The target was a putative pterin-4-alpha-carbinolamine dehydratase from bacteria: MPAISKLPDADVTRELATLDGWIREGDKITREYKFADFVTAFSFMAGAALAAEKMDHHPEWFNVYNKVRVHLTTHDAGGISAFDFQLARTMDTQARRLLG

The starting binder was a 125-residue nanobody: AVQLQASGGGFVQPGGSLRLSCAASGFTSSPAAMGWFRQAPGKEREFVSAIYWSIDATYYADSVKGRFTISRDNSKNTVYLQMNSLRAEDTATYYCAASSTPSPRFSRPEKADYWGQGTQVTVSS

In silico complex, binder last:
Amino acid sequence: MPAISKLPDADVTRELATLDGWIREGDKITREYKFADFVTAFSFMAGAALAAEKMDHHPEWFNVYNKVRVHLTTHDAGGISAFDFQLARTMDTQARRLLG
Amino acid sequence: AVQLQASGGGFVQPGGSLRLSCAASGFTSSPAAMGWFRQAPGKEREFVSAIYWSIDATYYADSVKGRFTISRDNSKNTVYLQMNSLRAEDTATYYCAASSTPSPRFSRPEKADYWGQGTQVTVSS
């Protein structure tokens, strides 16, 4: 029985305004991170993966060398939910530790 | 040890209202999620509503949307379920549940880490 619902568009807009670097693409929010090198990008992904598993919510993502492109959506909700924004904030915190 | 104490059930006529409470104790700080499930005789336990702490979100089963409201008191690790416009099909034992992890799949009973004993809600003419 589905219980999770996607956020209204107004709420997505409001939540995006609290973030830097995230944009909406359809039913997903998206950010690209750029790190100094591959090792740093992979370290980011390893830490983010553990955090994602801890909240039972996982990104769609792609890595080439020092870049990591992340798409967040909640399949059980059929779109963007509050869980996507929570994971986005967690990923941003992880990235800040590695960028500076 | 984590314990959940549900209360507030009772006997009510169709169209009436009840307010359930669930107090959690034993958490180091706060639960990640708390919510309500219900089970009528001979049926599987079904999700009713959930509230999350850090995510600051509430969710409802389709069958109760617009009639039930979940809320929480952060100072007490207590959640409330205000049940309005009650119908005969709302008759069930209502169970409080909690989780230490903020899974978006809390509506699945196996994702709940802790359960209360339940409180009976009976809606009858």

The site combined target helix residues, including M55, D76, A82, F83 and Q86, with loop residues D56 and H57 and the N-terminal stretch. From the nanobody's CDR2, Y52, I55 and Y59 gathered around target F83. In CDR3, P104 lay against target D56, H57 and F83, S103 hydrogen-bonded to D56, and R105, R108 and K111 formed salt bridges with the acidic D56/D76 patch.

Numbering runs sequentially along each chain, without an antibody scheme. All structures and binding changes here are computational predictions, not laboratory observations. Each variant was compared with the baseline, the best design up to that point.

The S107D variant, written S107->D and located in CDR3, was predicted to underperform the baseline by a wide margin. Serine had only grazed target A3, and with aspartate the binder could not be placed reliably. So slight a contact does not explain the loss, though negative charge may be unwelcome near an acidic patch.

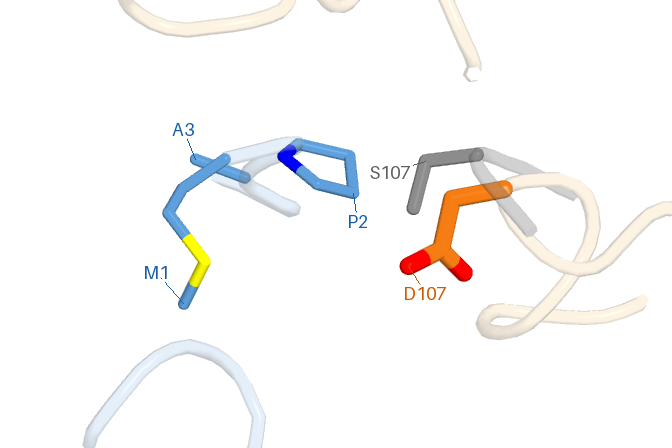
S107->D beside target M1, P2 and A3, with the old side chain gray, the new one orange and target residues blue. In every panel, a dashed line is a polar contact in that particular model; the description keeps to bonds found in a majority of the models.

The predicted outcome for P104->L, also in CDR3, was a loss. Proline had fitted against target D56, H57 and F83, whereas leucine left the binding arrangement uncertain.

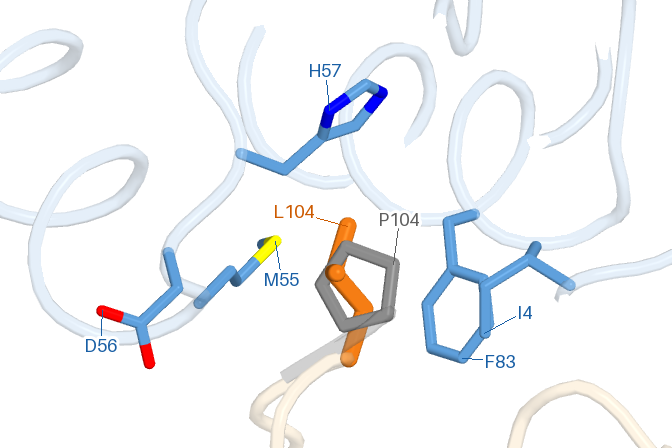
P104->L with target D56, H57 and F83.

With P104->I, modelled binding stayed about the same. Isoleucine kept proline's partners, reached target I4 and made a backbone hydrogen bond with target M55, while binder S54 gained a hydrogen bond to Q86. However, binder R105 lost its salt bridge and hydrogen bond to target D56, perhaps cancelling those gains. The starting design remained the baseline.

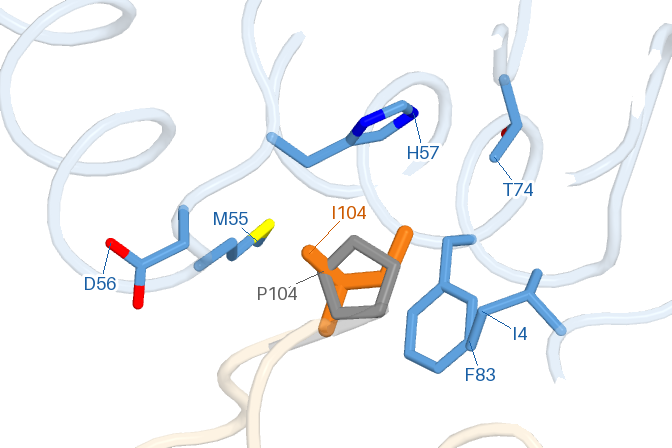
P104->I with target I4, M55, D56, H57 and F83.

After S103->L + P104->V, computed binding moved sharply downward. Both original CDR3 residues had touched target D56, serine through a hydrogen bond that leucine's side chain cannot make. No dependable structure emerged, and this variant alone could not apportion the blame.

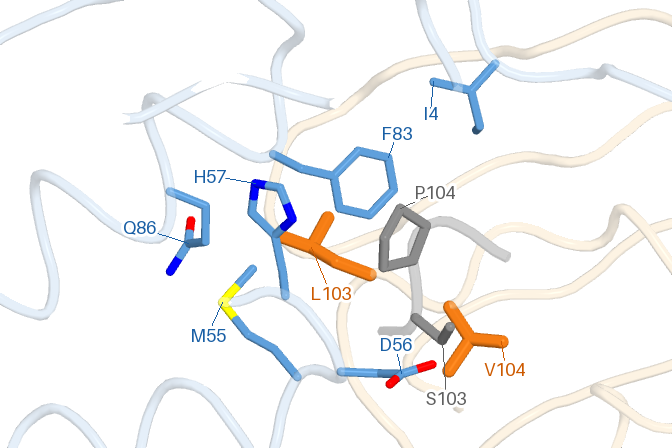
S103->L + P104->V laid onto the baseline's pose, near target M55, D56 and F83.

Predicted affinity after S54->E + P104->I stood above the baseline's. In CDR2, serine had scarcely reached target Q86, but the longer, negatively charged glutamate hydrogen-bonded to it and formed a salt bridge with target R89. Isoleucine repeated its earlier contacts. Since it had been neutral alone, the gain seemed to come from glutamate or the combination. Both changes were carried forward.

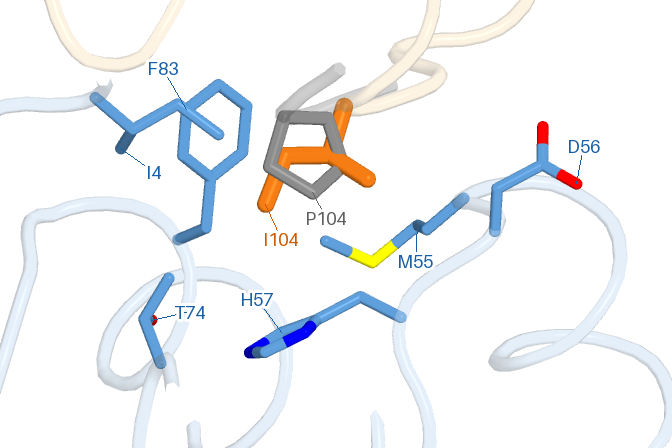
The P104->I change of the pair, with target I4, M55, H57 and F83.

In the E54->V variant, predicted recognition of the target roughly equalled the baseline's. Valine gave up the salt bridge to target R89 and only brushed Q86, suggesting that those polar links were dispensable. Glutamate stayed.

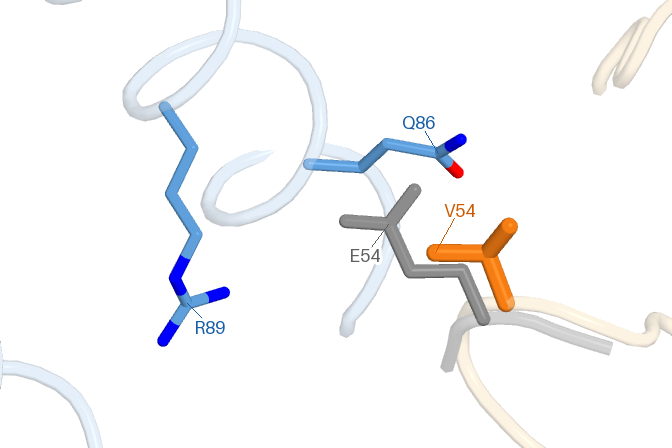
E54->V with target Q86 and R89.

The I55->H + S107->M variant fell far short of the baseline in modelled binding. Binder I55 had rested on target A82, F83 and Q86, and S107 by now touched P2. The variant had no trustworthy pose. Polar histidine may suit that largely nonpolar patch poorly, but either change could have been responsible.

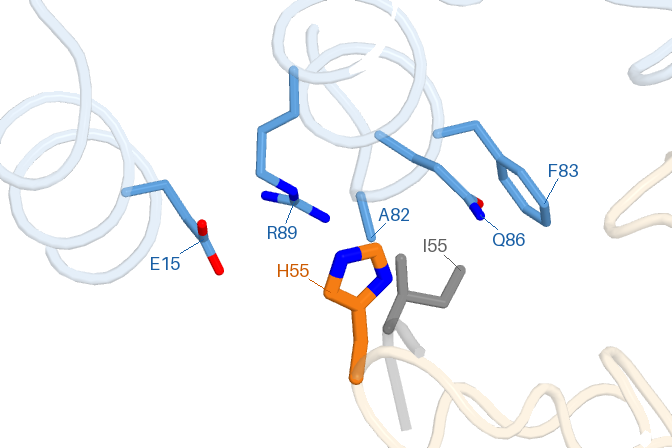
I55->H laid onto the baseline's pose, near target A82, F83 and Q86.

For I104->R, the computed result was a loss. Arginine retained isoleucine's contacts and added hydrogen bonds to target H57 and the D56 backbone, plus a salt bridge with D76. The contacts alone do not explain this, but stripping water from a charge beside target I4 and F83 may have cost more than the new bonds repaid.

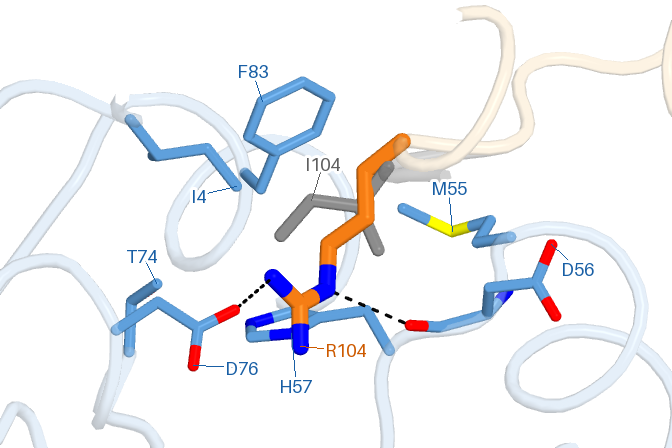
I104->R with target D56, H57, D76 and F83.

With Y52->L + I55->M in CDR2, predicted binding improved. Leucine kept tyrosine's contact with target F83. Flexible methionine held on to target A82 but exchanged F83 and Q86 for L7, E15 and F85. Elsewhere, binder F106 picked up target P2 and I4, while E54 let go of Q86. Broader nonpolar packing may have helped, though neither change was tested alone. Both joined the baseline.

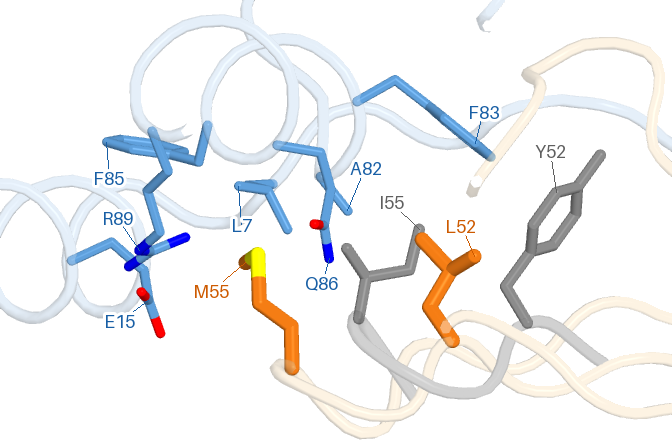
Y52->L + I55->M with target L7, E15, A82, F83 and F85.

According to the model, binding dropped steeply after the binder changes M55->H + S103->L. They removed the methionine lying against target L7, E15, A82 and F85, and the serine that hydrogen-bonded to target D56 and the backbone of the target's own M55. No reliable complex was found, and the two effects could not be separated.

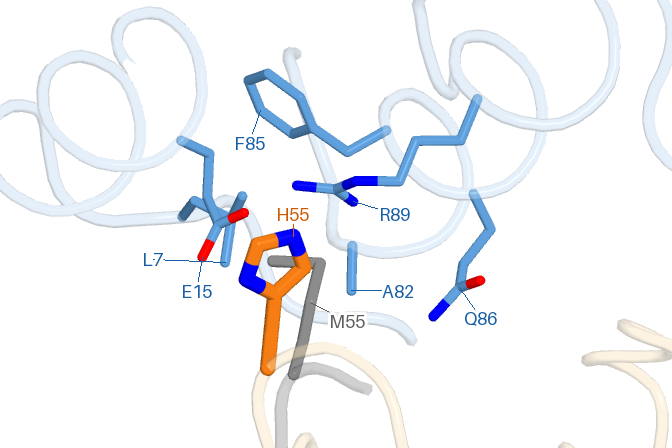
Binder M55->H laid onto the baseline's pose, near target E15, A82 and F85.

Expected affinity after A33->M, in CDR1, was higher than the baseline's. Alanine had made no lasting contact, whereas methionine was long enough to reach target F83, a natural partner for a nonpolar side chain. Binder L52 gained target A82 and E54 regained Q86, although binder F106 lost its packing. The change was kept.

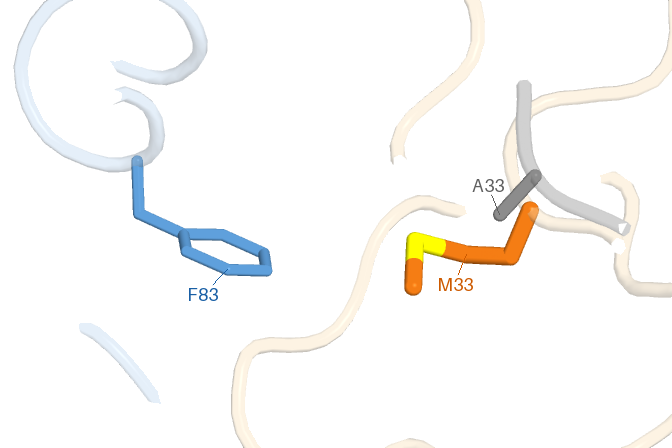
A33->M with target F83.

In the I104->P variant, modelled recognition was poorer than in the baseline. The restored proline touched target I4, D56 and F83, but lost H57 and the backbone hydrogen bond with target M55. Proline has no backbone NH to donate, which may have mattered here. The two residues had tied in the starting design, so isoleucine's advantage apparently depended on the other changes.

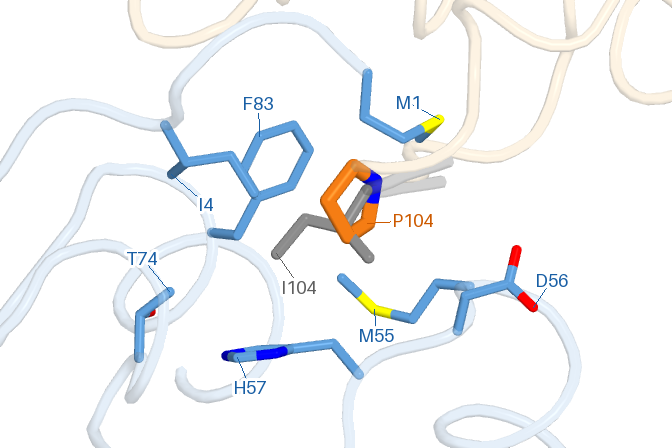
I104->P with target I4, M55, H57 and F83.

The Y59->I variant, in CDR2, was predicted to outperform the baseline. Tyrosine had by this stage touched only target F83, while isoleucine also packed against P2 and I4. A compact, branched side chain seemed to fit better between that ring and the target's N-terminus. This became the baseline.

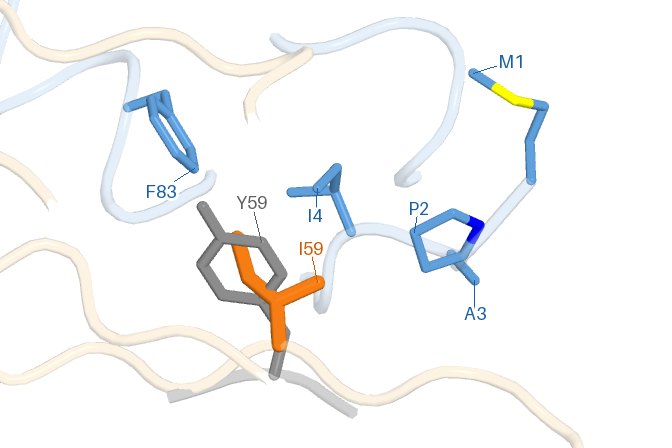
Y59->I with target P2, I4 and F83.

The computed outcome for S103->L alone was a large loss. Leucine still touched target M55, but serine's hydrogen bond to target D56 vanished, as did binder K111's salt bridge to the same residue. A small hydroxyl side chain appeared important here, and this change may account for much of the damage in the earlier pairs containing it.

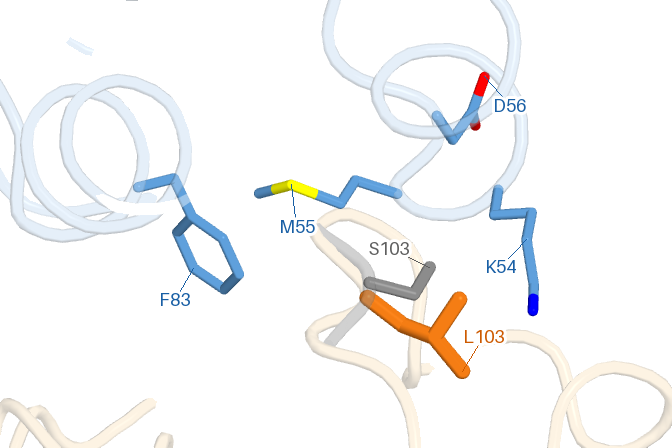
S103->L with target K54, M55 and D56.

With E54->G + I104->P, predicted binding deteriorated severely. Glycine lost the hydrogen bond to target Q86 and the salt bridge to R89, and proline again lacked the backbone bond to target M55. Proline alone had cost less on an earlier baseline, so glycine probably added to the harm. Since valine had been tolerated without those polar links, extra loop flexibility is a plausible reason.

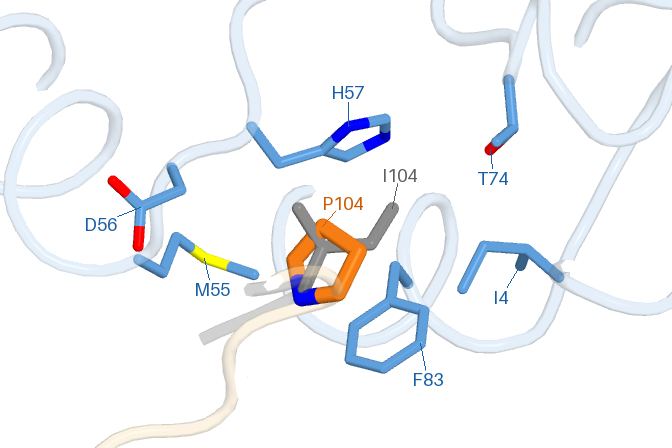
The I104->P change of the pair, with target M55, D56, H57 and F83.

After M33->Y, modelled binding moved far downward. Methionine had packed against target F83, but tyrosine found no stable contact. Binder L52 also lost target A82 and Q86, and E54 lost its hydrogen bond to Q86. The rigid ring may have been too bulky, disturbing neighbouring CDR2.

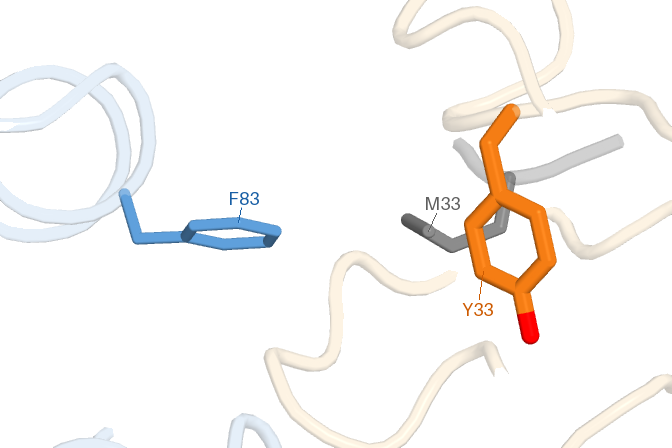
M33->Y with target F83.

The best design carried A33->M + Y52->L + S54->E + I55->M + Y59->I + P104->I and was predicted to bind far better than the start: AVQLQASGGGFVQPGGSLRLSCAASGFTSSPAMMGWFRQAPGKEREFVSAILWEMDATIYADSVKGRFTISRDNSKNTVYLQMNSLRAEDTATYYCAASSTPSIRFSRPEKADYWGQGTQVTVSS

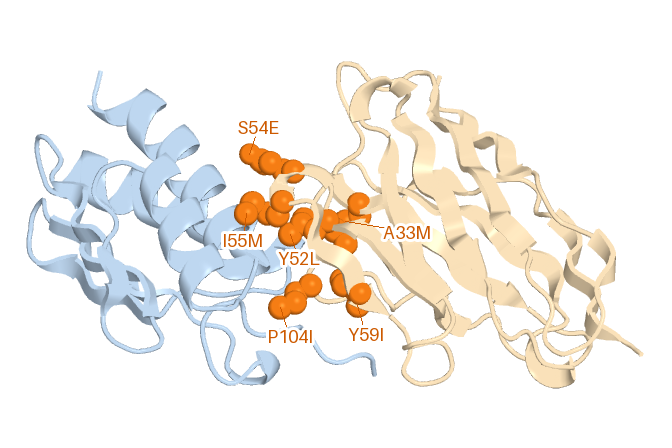
The final complex, with the target pale blue, the binder pale orange and side chains that differ from the start as orange spheres.

Against this target, the predictions favor nonpolar, nonaromatic side chains around target F83: methionine at binder position 33 and isoleucine at 59 and 104, with the isoleucines also reaching target I4. Binder L52 and M55, supported only as a pair, extend that packing toward target A82 and F85. At the acidic patch, the predictions favor keeping binder S103 hydrogen-bonded to target D56, alongside the salt bridges from binder K111 to D56 and R105 to D76. Binder position 54 accepts glutamate or valine.

In the binder, the predictions argue against leucine at 103, aspartate at 107, tyrosine at 33, and leucine, arginine or a return to proline at 104. Histidine at 55 and glycine at 54 are also suspect, though each appeared only alongside another change.